Edits to a minibinder against the Vibrio EscE/YscE/SsaE family co-chaperone

The surface covered by the binder was a largely helical, nonpolar face of the target, bordered by polar side chains and the start of the chain. The target was an EscE/YscE/SsaE family type III secretion system needle protein co-chaperone from Vibrio, and the binder was a 94-residue minibinder. All structures and binding effects reported here were computed, not measured.

Target sequence: MTNLEQLLQSDSGKEQKEVLSLKFRQALSDVKRQLDLGCAPSEYQLLVKQHNAYEAALTVIENFQSNQQ

Starting binder sequence: NSKLDKAIKAFRRLKRKVKKREHVFEDPKEREQKDTLLGLFKILLKKYARVIKKGPSAADKAESKEIIDQMQIIGELIEILLKQAEEAAKAANN

Computed backbone of the complex, before any changes:
Amino acid sequence: MTNLEQLLQSDSGKEQKEVLSLKFRQALSDVKRQLDLGCAPSEYQLLVKQHNAYEAALTVIENFQSNQQ
Amino acid sequence: NSKLDKAIKAFRRLKRKVKKREHVFEDPKEREQKDTLLGLFKILLKKYARVIKKGPSAADKAESKEIIDQMQIIGELIEILLKQAEEAAKAANN
């Protein structure tokens, strides 16, 4: 069992999910800002990959079931 | 740089774990999530290498710490996906 898994299953699991979600939402905001400023086509493709990856991370975090009973 | 070496070794270990156990991902969406997160780890590792070459300024140290923190979290998310996929595969195989 990973340290993150133990943290997310703890009594503070909901708060920790919010902390992690905020971290990656801030990373998404930074990527969106770089895209809005304009960039070379190759940089654009890398930024889109980063954007989609940060969304995937958020999906995993938000779907983690920390406590069902 | 010892932190960079540790991060490279962590990425290699993570890739090996995923490769050995990727058959447990029966859901195509979970496979895509796992591959996407591995790609992000690699992107962040390359960014980390560039940031530490710039020098030891306070801003560069804060940026490098944030990159390390993100890589650690992403690695653990991938391990969680592996564990969940293994549990789902065992339940389907009874």

In the starting model, the binder's second helix lay against target residues including A53, Y54 and A56, while its third helix reached T2, L4, E5, F24 and V60. Each mutant was made from and compared with the best design so far, called the current lead.

Mutant I43W/L81Y changed binder I43, which touched target L46 and Q50, and binder L81, which touched target V60. Predicted binding was greatly diminished, and the edits were dropped. No reliable bound arrangement emerged. Either aromatic ring may have been too large for its site, but their effects could not be separated.

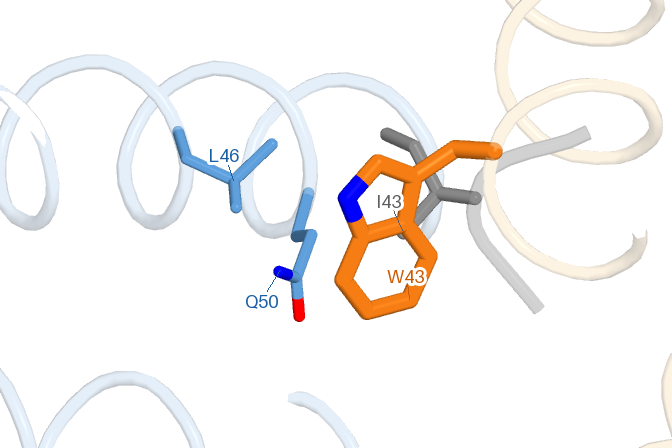
Binder edit I43W near target L46 and Q50, with the old side chain in gray, the new one in orange and target residues in blue. Dashes in these pictures mark polar contacts in a single prediction; the description keeps to bonds found in a majority of the models.

E76D shortened a third-helix glutamate that rested on target T2 and L4 and hydrogen-bonded to the L4 backbone. The variant was predicted to be beneficial and became the current lead. Aspartate kept the same interactions, while binder Q70 lost contact with target F24. The contacts did not explain the gain, although a shorter side chain might make the same bond with less loss of flexibility.

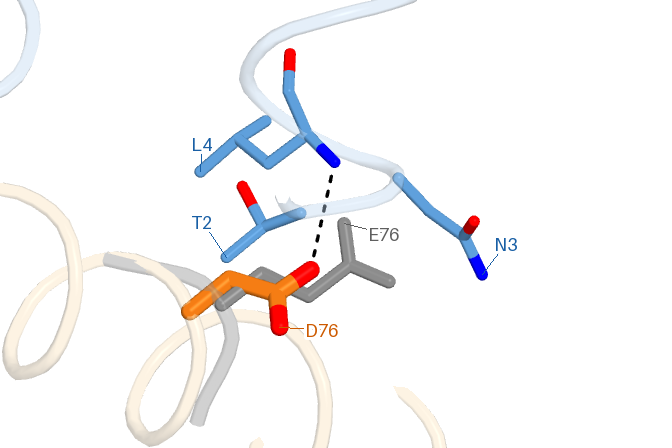
Binder edit E76D beside target T2, N3 and L4.

I73V/D76E trimmed binder I73, which lay against target L20, K23 and F24, and lengthened the aspartate bonded to the target L4 backbone. This binder was predicted to underperform the current lead and was set aside. V73 no longer reached target K23, and E76 kept the backbone bond but lost target T2. The return to glutamate probably contributed, given the preceding result, so the cost of valine remained uncertain.

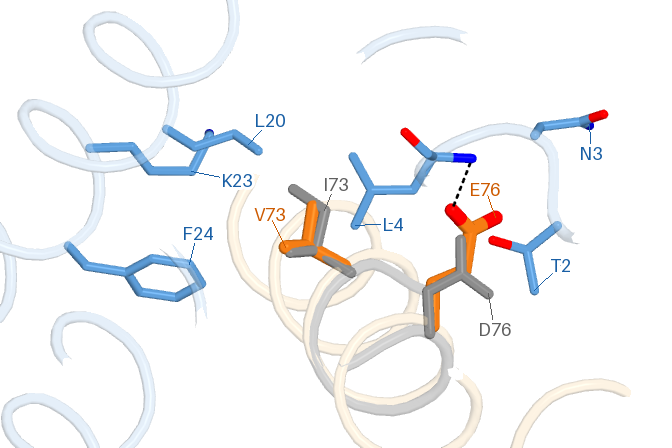
Binder edits I73V/D76E with target T2, N3, L4, L20, K23 and F24.

L81F replaced the third-helix leucine that touched target V60. Against the current lead, its predicted binding was worse, and leucine was retained. F81 still touched target V60, and binder L77 gained contact with target F24. No lost contact accounted for the decline, but the rigid ring may have fitted less comfortably.

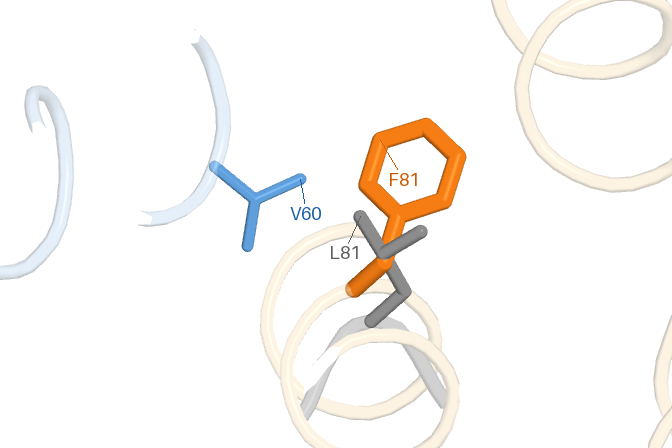
Binder edit L81F next to target V60.

Mutant L37A/L77F altered binder L37, which covered target A56 and A57, and binder L77, which sat among target L4, A57, V60 and I61. Modelled binding was sharply diminished, and neither edit was kept. The binder could not be placed with confidence. Alanine may have left a gap, phenylalanine may have crowded the nonpolar centre, or both.

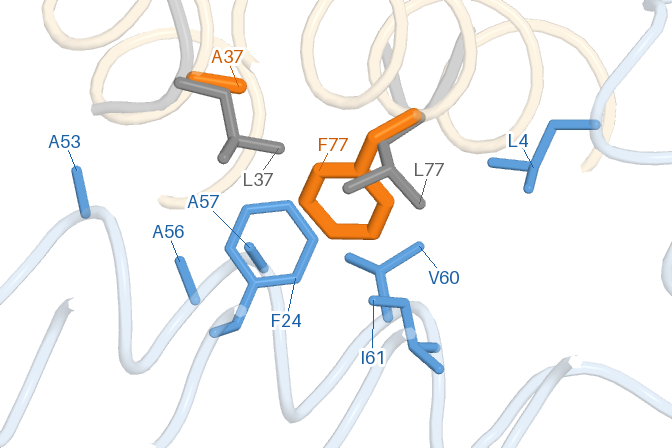
Binder edits L37A/L77F, overlaid on the earlier design's pose, with target L4, F24, A53, A56, A57, V60 and I61.

L40R/K47Y changed two second-helix residues: L40 touched target A53 and Y54, whereas K47 had no persistent partner on the target. The computed verdict was beneficial, and both edits entered the current lead. R40 kept leucine's contacts and added a hydrogen bond to target Y54, while Y47 stayed out of the interface. Binder Q33, L77 and I80 gained contacts with target A56, F24 and V60, respectively, but binder I43 lost target Q50 and binder Q70 lost its bond to Y54. Arginine plausibly suited the site by combining a long nonpolar stem with a polar tip, although it was not tested alone.

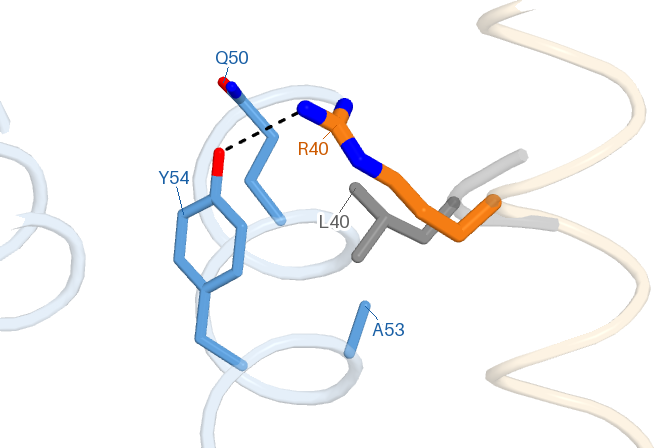
Binder edit L40R with target Q50, A53 and Y54.

I80T/L81F replaced binder I80, which contacted target L4, E5, V60 and F64, and its neighbour L81, which met target V60. The resulting binder was predicted to fall far short of the current lead and was discarded. Its placement on the target was uncertain. Because L81F alone had cost less in an earlier lead, putting a small, polar threonine in this mostly hydrophobic site probably added to the damage.

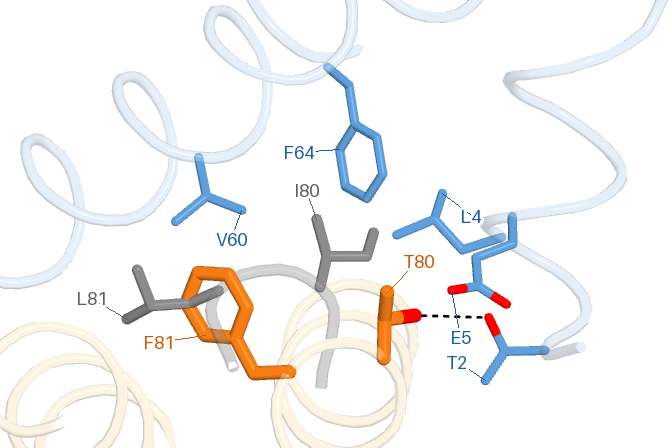
Binder edits I80T/L81F with target T2, L4, E5, V60 and F64.

R40Q/I74V changed binder R40, which touched target A53 and bonded to Y54, and binder I74, which touched target F24. Predicted binding was about equivalent to that of the current lead, which stayed in place. Q40 retained only the A53 contact, and V74 had no consistent contact. These losses carried no evident penalty, which cautioned against treating the arginine hydrogen bond as essential.

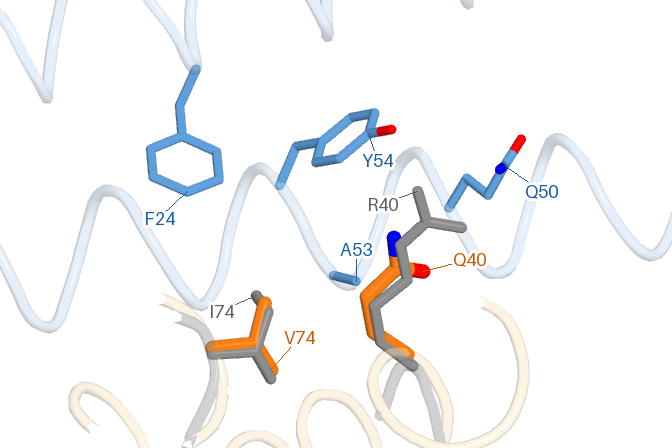
Binder edits R40Q/I74V with target F24, Q50, A53 and Y54.

Mutant R40L/Q84S replaced the same arginine beside target A53 and Y54 and shortened binder Q84, which hydrogen-bonded to the target V60 backbone. Predicted binding was strongly diminished, and the mutant was dropped. L40 touched A53 and Y54 without a hydrogen bond, and S84 lost hold of the target. Binder I43 regained target Q50 and binder Q70 bonded to Y54 again, but binder I80 and K83 lost packing against target V60 and E5, respectively. Removing both hydrogen bonds together may have caused the decline.

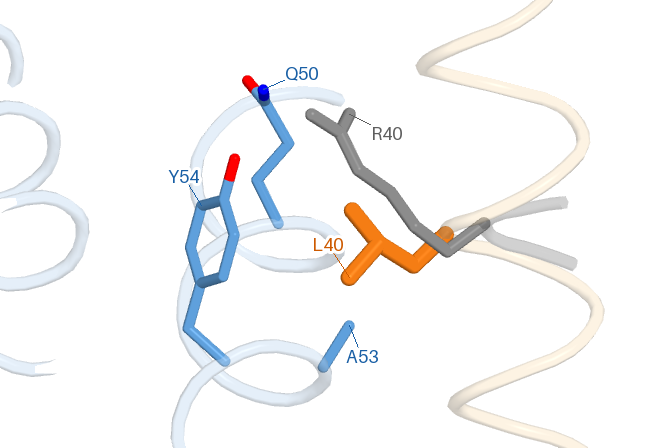
Binder edit R40L beside target Q50, A53 and Y54.

L77F/Q84R enlarged binder L77, then surrounded by target L4, F24, A57, V60 and I61, and replaced the glutamine bonded to the target V60 backbone. The variant was computed to be severely detrimental and was not kept. No dependable model of the complex resulted. Both mutants containing F77 had behaved this way, suggesting a pocket sized for leucine, although neither isolated that edit.

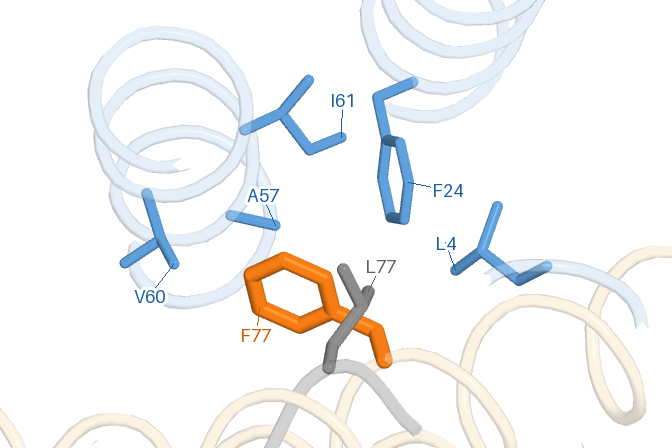
Binder edit L77F among target L4, F24, A57, V60 and I61.

Q70E/E87R changed two third-helix residues: Q70 by then had no stable target contact, and E87 only grazed target N67. This binder was predicted to outbind the current lead and replaced it, carrying both edits forward. E70 rested against target Y54 and hydrogen-bonded to it, while R87 made no lasting contact. A carboxylate is a good acceptor for a tyrosine hydroxyl, making E70 the likelier contributor, though an effect of the charge reversal at position 87 could not be excluded.

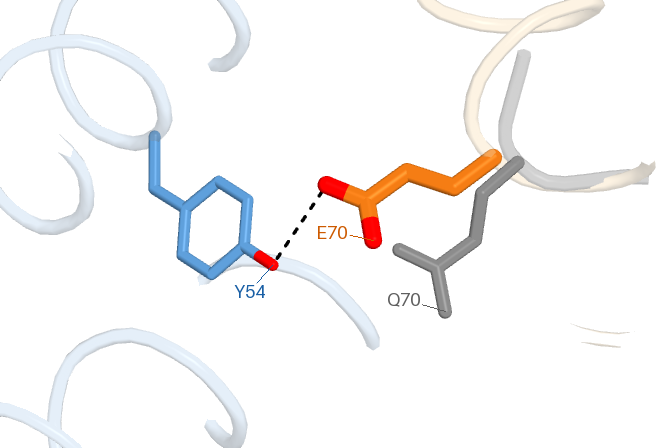
Binder edit Q70E next to target Y54.

D76S replaced the binder aspartate that touched target T2 and L4 and bonded to the L4 backbone. Relative to the current lead, the prediction was worse, so aspartate stayed. Serine touched both residues but lacked the hydrogen bond. Binder I80 also lost target L4, while binder I74 gained target F24. The result suggested that a carboxylate was useful here, where backbone amide groups near the start of a target helix could donate hydrogen bonds.

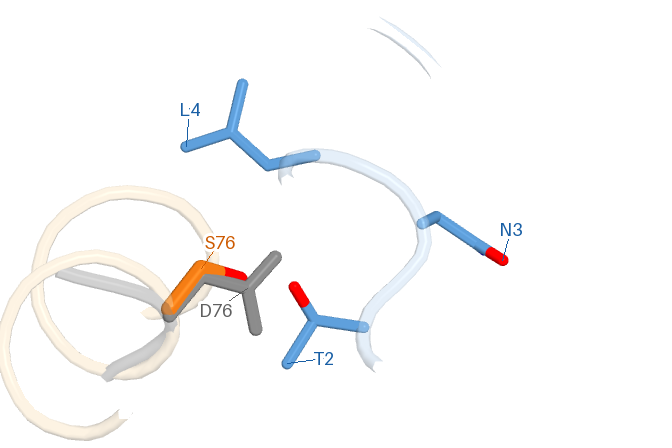
Binder edit D76S with target T2, N3 and L4.

Mutant E70W/D76S replaced the binder carboxylates bonded to target Y54 and the target L4 backbone. Expected binding was diminished, and the current lead was unchanged. W70 spread across target K23, F24, A27 and Y54, and S76 touched only L4, with neither forming a hydrogen bond. Nearby binder residues also gained contacts, although others were lost. Since D76S was unfavorable alone, tryptophan's own effect was unclear, but its broader packing did not rescue the mutant.

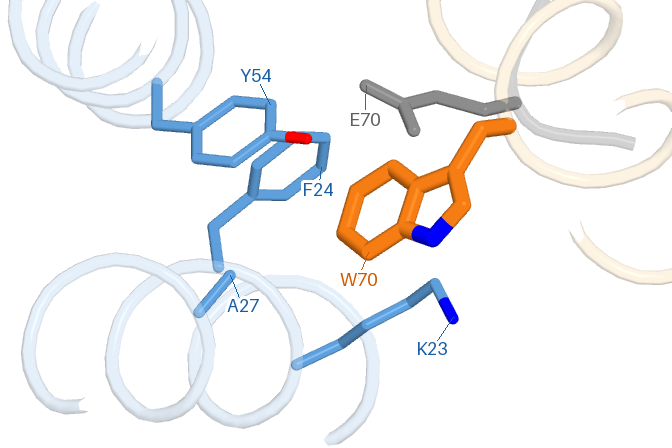
Binder edit E70W with target K23, F24, A27 and Y54.

R40K/D76W changed binder R40, which touched target Q50 and A53 and bonded to Y54, and binder D76, which engaged target T2 and L4. The predicted effect was highly detrimental, and both edits were rejected. K40 preserved the bond to Y54, whereas W76 lay against target N3 and L4 without the backbone bond. Binder Q84 also lost its bond to target V60, and binder E70 its packing against Y54. The bulky tryptophan seemed the more likely cause, but lysine was not tested separately.

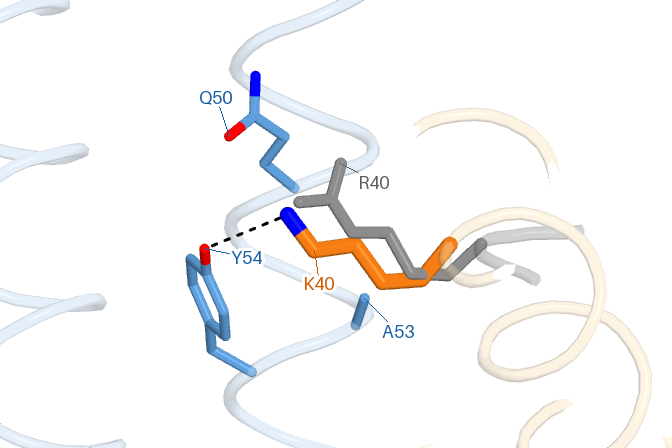
Binder edit R40K near target Q50, A53 and Y54.

K83L replaced a third-helix lysine that lay against target E5 and formed a salt bridge with it. The binder with this edit was predicted to underperform the current lead, and lysine was retained. L83 only brushed E5. Elsewhere, binder I74 gained target F24 and binder Q33 lost target T59. Loss of the charge pair was the simplest explanation.

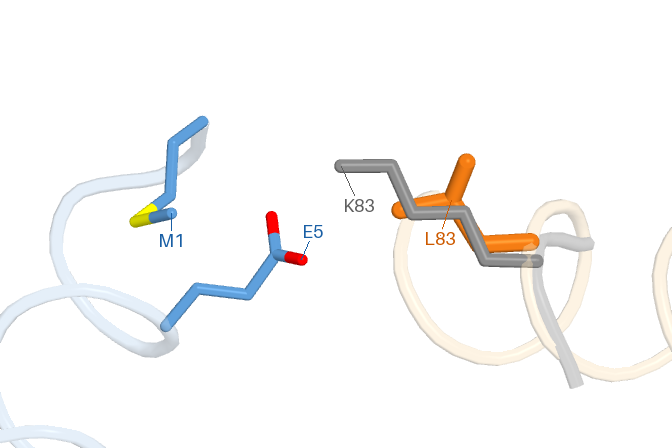
Binder edit K83L with target M1 and E5.

E22A/D60T changed acidic residues in the binder's first and third helices, neither of which was in regular contact with the target. Compared with the current lead, predicted binding was roughly equivalent, and the edits were not adopted. The new residues also stayed clear of the target, consistent with these positions contributing little to the interface.

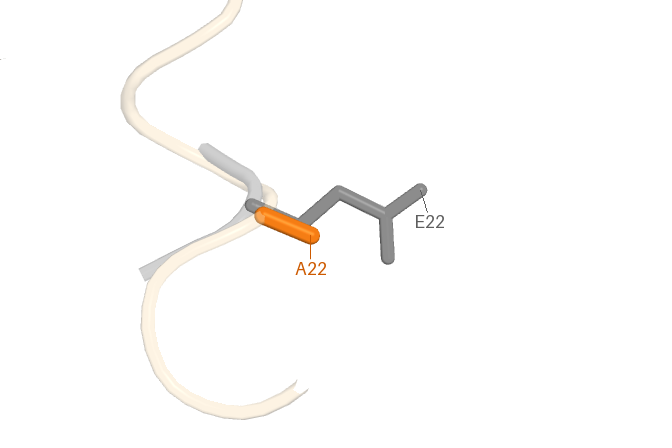
Binder edit E22A, with no target residue near enough to be drawn.

Mutant E70I replaced the binder glutamate that touched and hydrogen-bonded to target Y54. Modelled binding was diminished, and glutamate was kept. I70 made only glancing contact with target K23 and Y54. Binder T36 gained a bond to the target A53 backbone while losing N52, and binder R40 gained packing against Y54. These adjustments apparently did not replace the value of a hydrogen-bond acceptor at position 70.

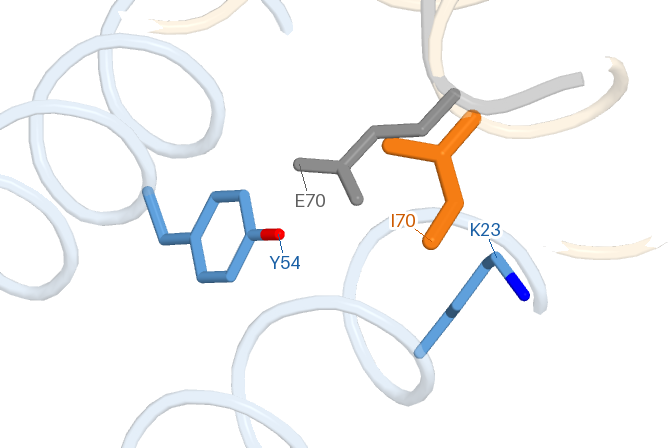
Binder edit E70I beside target K23 and Y54.

L37I/K83E changed the binder leucine over target A56 and A57 and the binder lysine paired with target E5. The computed verdict was strongly detrimental, and the variant was discarded. I37 reached only A56, E83 made no sustained contact, and binder Q33 lost target T59. Repulsion between binder E83 and target E5 probably contributed, and the branched isoleucine may also have fitted the alanine patch less well.

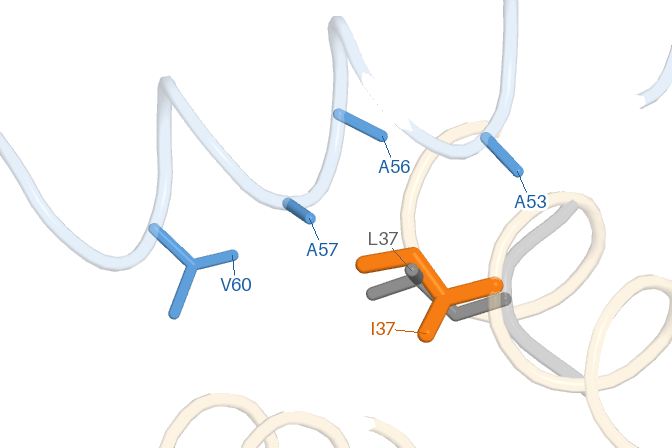
Binder edit L37I with target A53, A56, A57 and V60.

The best design overall carried L40R/K47Y/Q70E/E76D/E87R. It was predicted to bind far better than the starting design, and its interface was modelled with confidence.

Final binder sequence: NSKLDKAIKAFRRLKRKVKKREHVFEDPKEREQKDTLLGRFKILLKYYARVIKKGPSAADKAESKEIIDEMQIIGDLIEILLKQAERAAKAANN

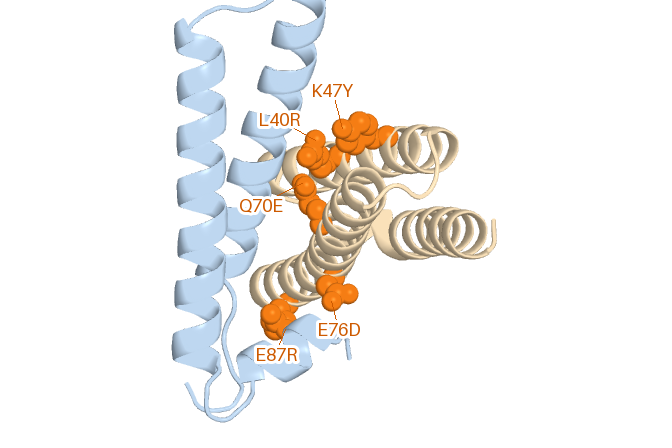
The whole final complex, with the target in pale blue, the binder in pale orange and side chains that differ from the start as orange spheres.

Taken together, the predictions favored an aliphatic centre on the binder: L77 among target L4, F24, A57, V60 and I61, I80 against target L4, V60 and F64, L37 over target A56 and A57, L81 on target V60, and I73 on target F24. Around that centre they favored matched polar groups, namely aspartate at binder position 76 for the target L4 backbone, glutamate at 70 for target Y54 and lysine at 83 for target E5, each supported by a single-edit mutant. Binder R40 near target Y54 and binder Q84 at the target V60 backbone had support only from paired edits, and a mutant with glutamine at 40 fared about as well as one with arginine.

The predictions disfavored phenylalanine at binder position 81, removal of the carboxylates at 70 and 76, and loss of the positive charge at 83. Paired edits also argued, less directly, against large aromatic residues at 43, 76 and 77, alanine or isoleucine at 37, and threonine at 80. On this surface, predicted binding depended more on side-chain fit and suitable polar partners than on added bulk.